The target was a Cupin type-2 domain-containing protein from Bacteria.

Target sequence: MYKISNINTIPDEYIDDPNFESKMKSLLIGDALGSEKIYVNIDFVKPGGKSTMYHSHSRQEEFFLIMSGNGLLRINEEEIQVKTGDVISKPAGKNIAHQFINNSTEILQILDVGNRDKDDVAIYPDENKIFIRNKKLVFNINDNIENWTSDPN

Starting minibinder sequence: DDGESGEEAREESLRILAFVLDDEVAEAIAEVLPSFTERLFFIRALARELQERLAAGGLSADEYRDIARQLRGLRSAVGAMLRQARRIKELQ

Here is the predicted structure of the unmutated complex.
């Protein structure tokens, strides 16, 4: 069943957590309207804040539009200035991590769209974490075992 | 002594852990706001790490207070997510 609403009526709340450097709220449009295969969010990042942690996805593609403000996009080990009207496409499975950083004095407002994929694996390089979504497991990446074999011989 | 005692901090930490690691809280959030799934899992992963430190013992009063400070931040985040989920569910 389709749903129609207005972004000015969907509830949101800032989540300020000093354990993580994110000073962001998200208007969770897709969730609020019951979108099944994609998420659609508008993220509002305070001055001096960062978006979600720097990460990449194995199966989840992401698309961004800078709706308002300006800032830095940390992507693929680079930092690129972004401004209102800029669009960014981040295909899945390319080991491309991203994070937005608001180094300005105004709110950085970002449309953030992607597919939902239950089999996705996310890598968070700064935190040394790997998230295996369909297993609901998080591991430290540096705990890997290189030479294990299932061959009994 | 200008701060909470180590035992007060420890007791508060255990209460927060009960909330942050409650599977029913996590399910209530994810049912309505699946976009929070990854962030919630990382919050809960940090909470479990802090829980292990508490269980291992040997902590100073300052260390107990630092753990409680971190857990209060995690409680605030999970609380905000849960409030948002409930508000959105009321619109539906």
């Amino acid at each position: 069943m389709y749903k129609i609403s207005n972004i000015n009526t969907i509830p949101d709340e800032y989540i300020d957590d000093p354990n993580f450097e994110s000073k962001m709220k998200s208007l969770l449009i897709g969730d609020a309207l019951g979108s099944e295969k994609i998420y659609v969010n508008i993220d509002f990042v305070k001055p001096g804040g960062k978006s979600t942690m720097y990460h990449s996805h194995s199966r989840q593609e992401e698309f961004f539009l800078i709706m308002s403000g300006n800032g830095l996009l940390r992507i693929n080990e680079e930092e690129i200035q972004v401004k209102t009207g800029d669009v960014i496409s981040k295909p899945a499975g390319k080991n491309i991590a991203h994070q937005f950083i608001n180094n300005s004095t105004e709110i950085l407002q970002i449309l953030d769209v992607g597919n939902r994929d239950k089999d996705d694996v996310a890598i968070y390089p700064d935190e040394n974490k790997i998230f295996i979504r369909n297993k609901k497991l998080v591991f430290n990446i540096n705990d890997n075992i290189e030479n294990w074999t299932s061959d009994p011989n | 002594d200008d701060g909470e005692s180590g035992e007060e901090a420890r007791e508060e930490s255990l209460r927060i852990l009960a909330f942050v690691l409650d599977d029913e809280v996590a399910e209530a959030i994810a049912e309505v706001l699946p976009s929070f799934t990854e962030r919630l899992f990382f919050i809960r992963a940090l909470a479990r790490e802090l829980q292990e430190r508490l269980a291992a013992g040997g902590l100073s009063a300052d260390e107990y207070r630092d753990i409680a400070r971190q857990l209060r931040g995690l409680r605030s985040a999970v609380g905000a997510m849960l409030r948002q989920a409930r508000r959105i569910k009321e619109l539906q």

Every structure and binding outcome described here was predicted by a computer model, and none was measured.

The first candidate carried p.Arg87Trp in binder helix 4, where the arginine had rested against target Pro11. It scored below its parent, the starting design, and was dropped. The tryptophan still lay on Pro11, and binder Ser35 gained a contact with target Leu28. With that packing preserved, the likely cost was the removal of a positive charge beside the target's acidic Asp12 and Glu13.

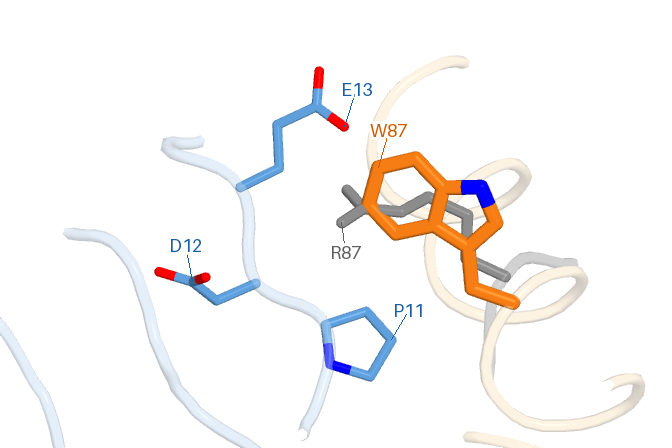
The p.Arg87Trp site beside target Pro11, Asp12 and Glu13, with the old side chain in gray, the new one in orange and target residues in blue. The close-ups each come from a single predicted structure, whose polar contacts are dashed; the description keeps to bonds found in a majority of the models.

The next candidate combined p.Leu33His, p.Gln70Ser and p.Gly73Ile. Binder Leu33, in a loop, had touched target Leu28 and Asp31. In helix 4, Gln70 had made a backbone hydrogen bond to target Asn19, and Gly73 had grazed target Asp17 and Asn19. The combination scored far below the parent and was discarded. The model could not place this binder reliably, so no new contacts could be read. A branched isoleucine may have crowded the target loop where glycine had left room, but no replacement was tested separately.

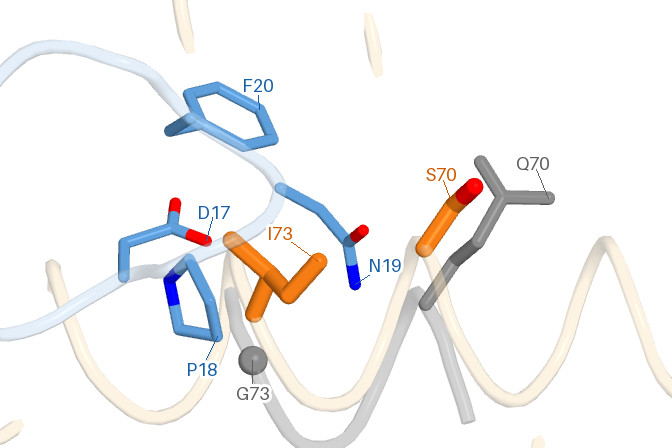
The p.Gly73Ile and p.Gln70Ser sites opposite target Asp17, Pro18, Asn19 and Phe20.

In binder helix 3, p.Phe42Met changed a residue seated among target Met53, Tyr124, Lys129 and Val138. This candidate scored above the starting design and became the parent. Methionine kept the same neighbors, while binder Ser35 gained a hydrogen bond to target Arg116. A flexible hydrophobic chain probably fitted this largely nonpolar patch more comfortably than a rigid ring.

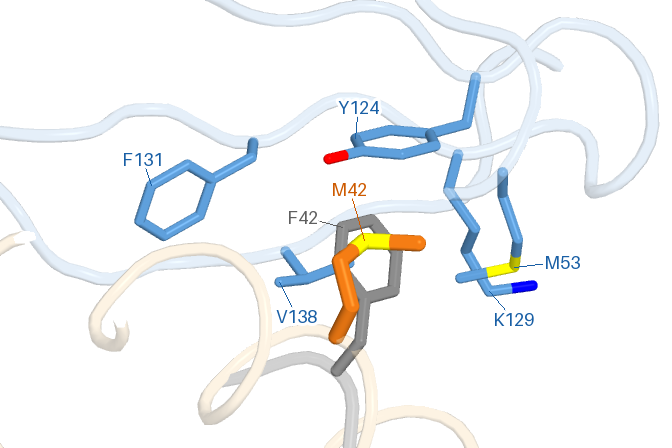
The p.Phe42Met site among target Met53, Tyr124, Lys129, Phe131 and Val138.

A turn earlier in that helix, p.Arg39Asp reversed the charge of a residue that had hydrogen-bonded to target Ser26. The result scored below the parent and was not kept. The aspartate held no lasting contact with the target. It was probably too short to reach the surface, and its charge would have been unwelcome near target Asp43.

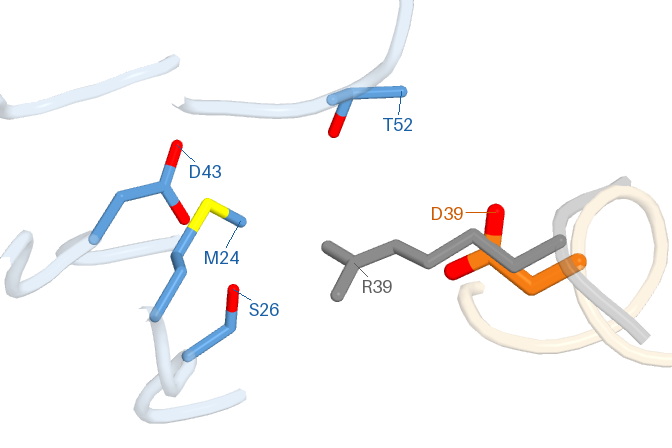
The p.Arg39Asp site facing target Met24, Ser26, Asp43 and Thr52.

The replacement p.Arg83Lys altered a helix 4 residue that had formed a salt bridge with target Glu13. It scored about level with the parent, which stayed in place. Lysine kept the bridge, and binder Arg87 also paired with Glu13, although binder Ala80 lost its contact there and Ser35 lost its bond to target Arg116. Either basic side chain seemed able to serve this glutamate.

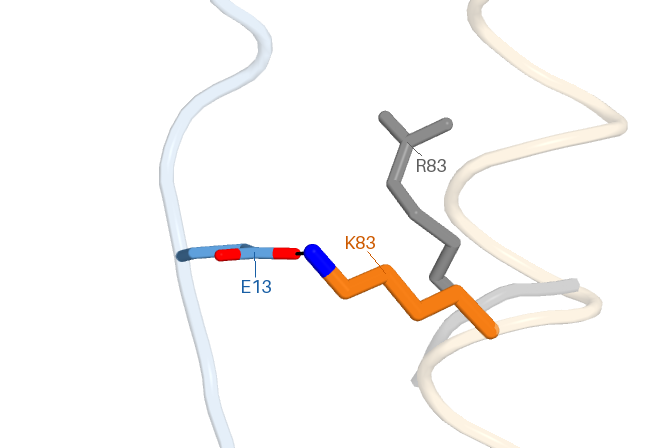
The p.Arg83Lys site next to target Glu13.

The neighboring binder residue, Gln84, had lain against target Asp12 and was changed by p.Gln84Arg. This candidate scored below the parent and was set aside. Arginine touched target Asp12 and Glu13 and hydrogen-bonded to the backbones of Glu13 and Ser26. Contacts shifted elsewhere too: binder Glu38 traded packing against target Tyr124 for Arg133, and binder Ala80 left Glu13. The longer side chain may have nudged the binder out of its preferred seat, though the local contacts alone did not explain the decline.

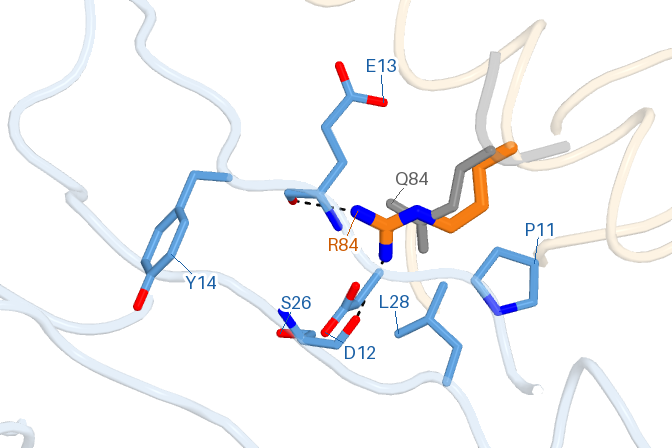
The p.Gln84Arg site with target Asp12, Glu13, Ser26 and their neighbors.

With p.Arg87Lys, another side chain took the place of the binder arginine lying on target Pro11. Candidate and parent scored about the same, and the parent was retained. Lysine preserved the proline contact and added a salt bridge to target Glu13. Set beside the tryptophan result, this suggested that a long, positively charged side chain suited the position, whichever basic group it ended in.

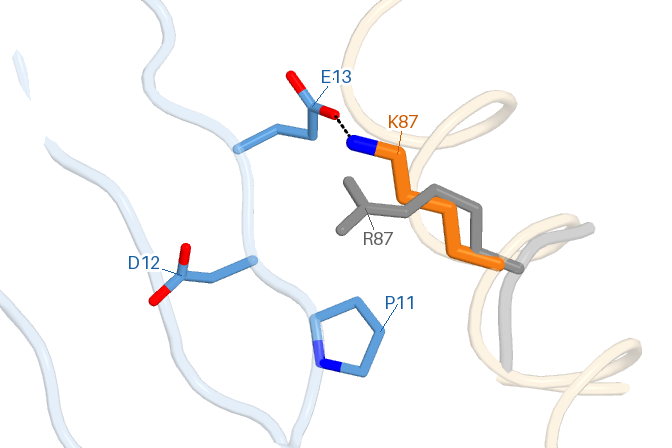
The p.Arg87Lys site beside target Pro11, Asp12 and Glu13.

In helix 3, p.Glu38Trp replaced a glutamate that had formed a salt bridge with target Arg133, hydrogen-bonded to Tyr124 and touched Phe131, while sitting near the like-charged Asp120. The candidate scored below the parent and went no further. Tryptophan kept a hydrogen bond to Tyr124 and reached target Val138, but the salt bridge disappeared, and binder Met42 lost target Tyr124 and Lys129. Losing the charge pair and disturbing Met42 probably outweighed any relief from repulsion.

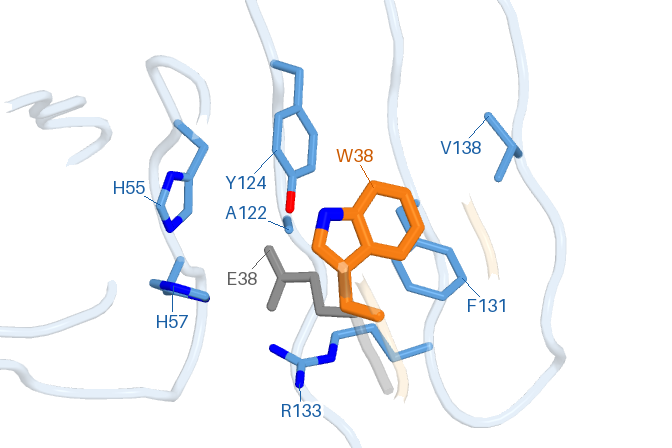
The p.Glu38Trp site among target Tyr124, Phe131, Arg133 and Val138.

Next to it, p.Thr37Gln lengthened a binder residue that had leaned on target Lys136. It scored below the parent, so threonine stayed. The glutamine only brushed target Arg133 and Lys136. The compact, branched threonine apparently supplied close packing that a longer, more mobile polar chain did not.

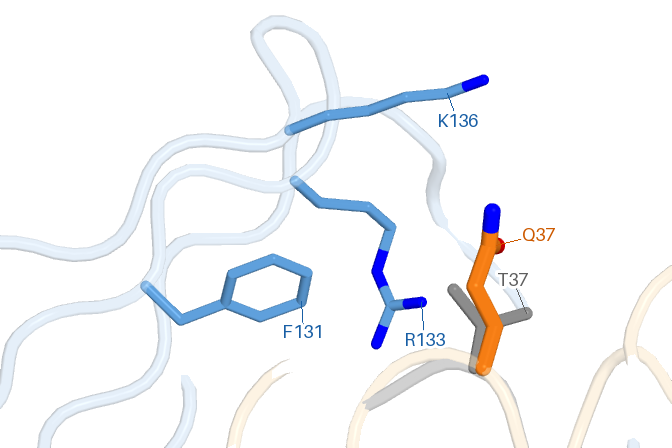
The p.Thr37Gln site near target Phe131, Arg133 and Lys136.

The replacement p.Gln84His revisited the helix 4 glutamine that had rested on target Asp12. This candidate scored roughly even with the parent and was not carried forward. Histidine touched target Pro11 and Asp12 and hydrogen-bonded to the Pro11 backbone, with mixed gains and losses along binder helix 3. A polar side chain of moderate length seemed to fit here more readily than arginine had.

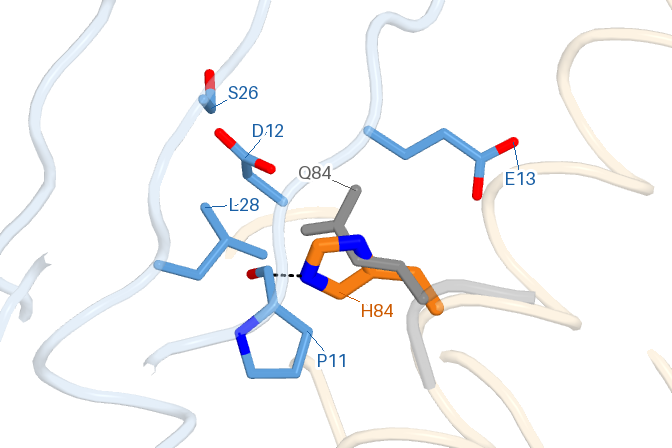
The p.Gln84His site with target Pro11, Asp12, Glu13, Ser26 and Leu28.

Another candidate joined p.Leu33Pro, p.Ala80Met and p.Arg87Tyr. In the parent, Leu33 had contacted target Leu28 and Asp31, Ala80 target Glu13, and Arg87 target Pro11. Together they scored far below the parent and were rejected. The new proline kept only Asp31, the methionine reached target Ile15 as well as Glu13, and the tyrosine stayed on Pro11. Binder Ile88 and Leu91, however, both lost Pro11. The end of helix 4 may have been unseated, though the responsible replacement could not be identified.

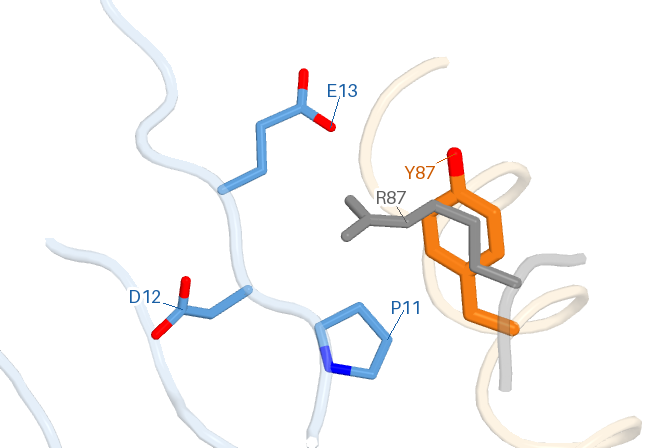
The p.Arg87Tyr site beside target Pro11, Asp12 and Glu13.

In helix 3, p.Ile43Arg changed a residue that had made no sustained contact with the target. The candidate scored above the parent and succeeded it, carrying both Met42 and Arg43. The arginine formed a salt bridge with target Asp17 and lay against Phe20, while binder Leu46 gained a contact with target Asn19. Its length and charge probably let it engage an acidic loop that isoleucine could scarcely reach.

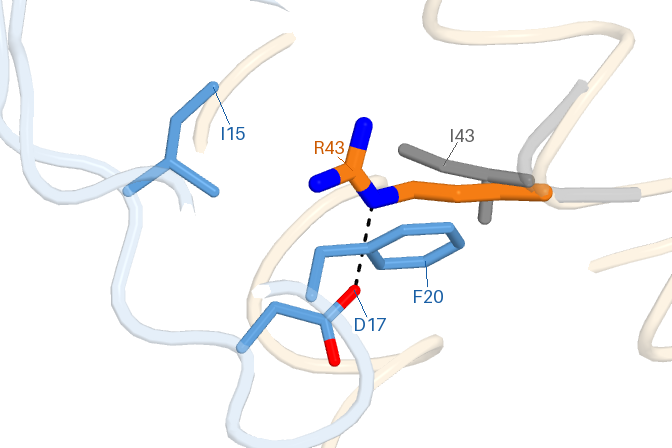
The p.Ile43Arg site facing target Ile15, Asp17 and Phe20.

On this parent, p.Arg39Phe removed a binder arginine that had hydrogen-bonded to target Ser26 and paired with target Asp43. It scored neither clearly above nor below the parent, and arginine was kept. The phenylalanine settled against target Thr52, and binder Phe36 gained target Ile15. Packing apparently compensated for the lost polar contacts. This implied that the earlier aspartate had suffered from its short reach or negative charge, more than from the absence of arginine.

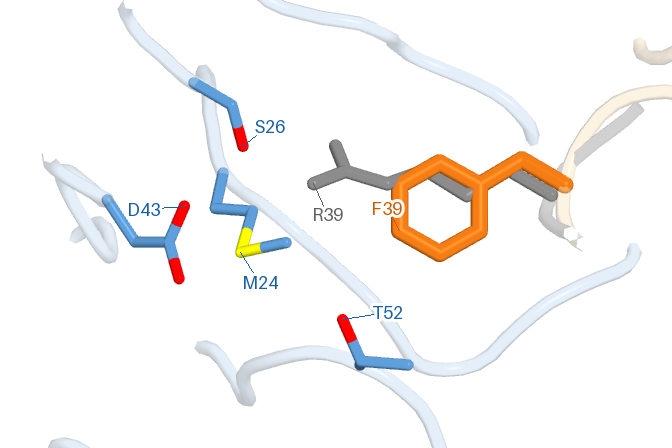
The p.Arg39Phe site facing target Met24, Ser26, Asp43 and Thr52.

The replacements p.Glu24Asp, p.Arg43Ile and p.Gln84Ala came as a set. Binder Glu24, in helix 2, had no stable target partner, whereas Arg43 had engaged target Asp17 and Phe20. Binder Gln84 had touched target Pro11 and Asp12 and bonded to the backbones of Pro11 and Ser26. The set scored far below the parent and was dropped. The new aspartate stayed clear of the target, the isoleucine only skimmed Asp17 and Phe20, and the alanine merely touched target Glu13. Losing polar anchors on both interface helices was the likely cause, with the share of each unresolved.

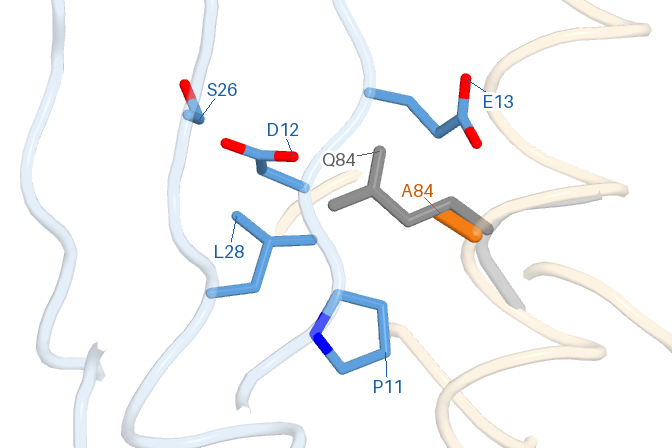
The p.Gln84Ala site with target Pro11, Asp12, Glu13, Ser26 and Leu28.

A further candidate brought together p.Met42Phe, p.Arg43Ile and p.Gly73Arg. Binder Met42 had sat among target Met53, Tyr124, Lys129 and Val138, Arg43 had held target Asp17 and Phe20, and Gly73 had lightly met the target loop from Asp16 to Asn19. It scored far below the parent, which remained unchanged. Phenylalanine now lay on target Phe131 and Val138, with a backbone hydrogen bond to Asn19, and isoleucine touched Asp17 without a charge pair. The new arginine bridged to Asp16 and contacted Pro18. That bridge seemingly could not offset a rearranged helix 3 interface, although the effects were not separable.

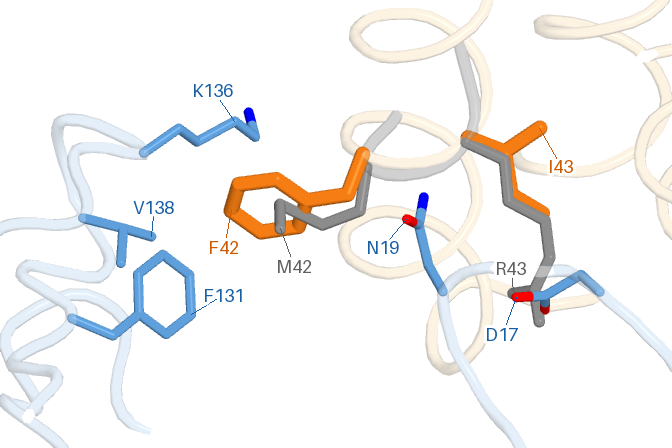
The p.Met42Phe and p.Arg43Ile sites near target Asp17, Asn19, Phe131 and Val138, with the old binder laid onto the new pose.

The combination of p.Leu33Ala, p.Phe41Tyr and p.Gln70Arg spanned a loop and both interface helices. Binder Leu33 had touched target Leu28 and Asp31, Phe41 had lain on target Phe131 and Lys136, and Gln70 had met target Asn19 through packing and a backbone hydrogen bond. This candidate scored above the parent and was adopted. Alanine made only faint contact, tyrosine kept the ring's partners, and arginine added a hydrogen bond to Asn19 alongside the backbone one. Binder Ile88 gained target Leu28, while binder Glu38 lost its bond to target Tyr124 and binder Met81 left target Ile15. Better bonding to Asn19 or a subtle reseating may have helped, but no single replacement could be credited.

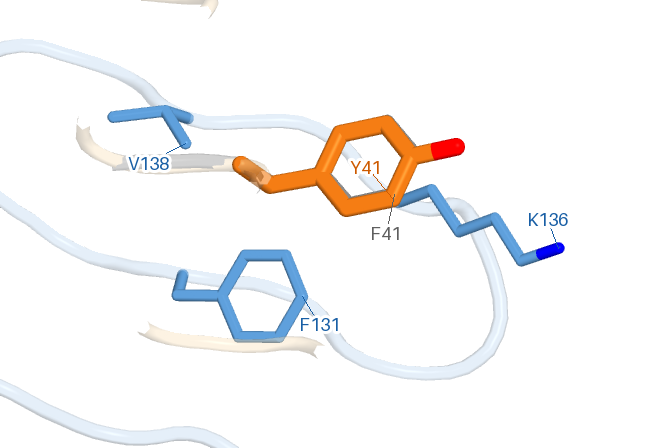
The p.Phe41Tyr site beside target Phe131, Lys136 and Val138.

That candidate was the best of the series. It carried p.Leu33Ala, p.Phe41Tyr, p.Phe42Met, p.Ile43Arg and p.Gln70Arg, scored far above the starting design, and had a confidently predicted interface.

Final sequence: DDGESGEEAREESLRILAFVLDDEVAEAIAEVAPSFTERLYMRRALARELQERLAAGGLSADEYRDIARRLRGLRSAVGAMLRQARRIKELQ

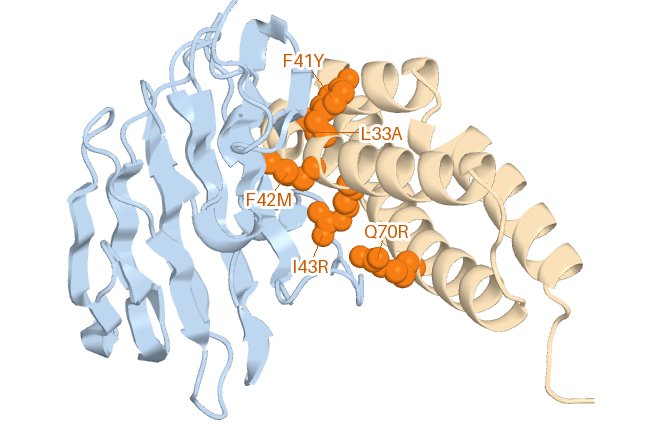
The whole final complex, with the target in pale blue, the binder in pale orange and side chains that differ from the start as orange spheres.

The predictions favored a binder that gripped this target with helices 3 and 4. On helix 3, the clearest preferences were a flexible hydrophobic methionine at position 42 for the target patch around Met53, Tyr124 and Val138, and a long basic residue at 43 for target Asp17 and Phe20. They also favored glutamate at 38 opposite target Arg133 and a compact threonine at 37. Binder position 41 held an aromatic ring against target Phe131 and Lys136 throughout the successive parents, and position 39 accepted either arginine or phenylalanine.

On helix 4, the predictions favored arginine or lysine at 83 and 87 beside target Asp12 and Glu13, and glutamine or histidine at 84 to bond with the target backbone. Binder Ile88 and Leu91 covered target Pro11 in the best design. Support for binder Arg70 opposite target Asn19 came only in combination with Ala33 and Tyr41, a result that also showed Leu33 to be dispensable in that setting.

Predicted binding fell with aspartate at binder position 39, tryptophan at 38 or 87, glutamine at 37 and arginine at 84. Large residues at 73, histidine or proline at 33 and alanine at 84 appeared only in combinations that scored far below their parents, which made them suspect without isolating their effects. Extra contacts alone were a poor guide, since several candidates that added them also disturbed existing ones and scored below the parent.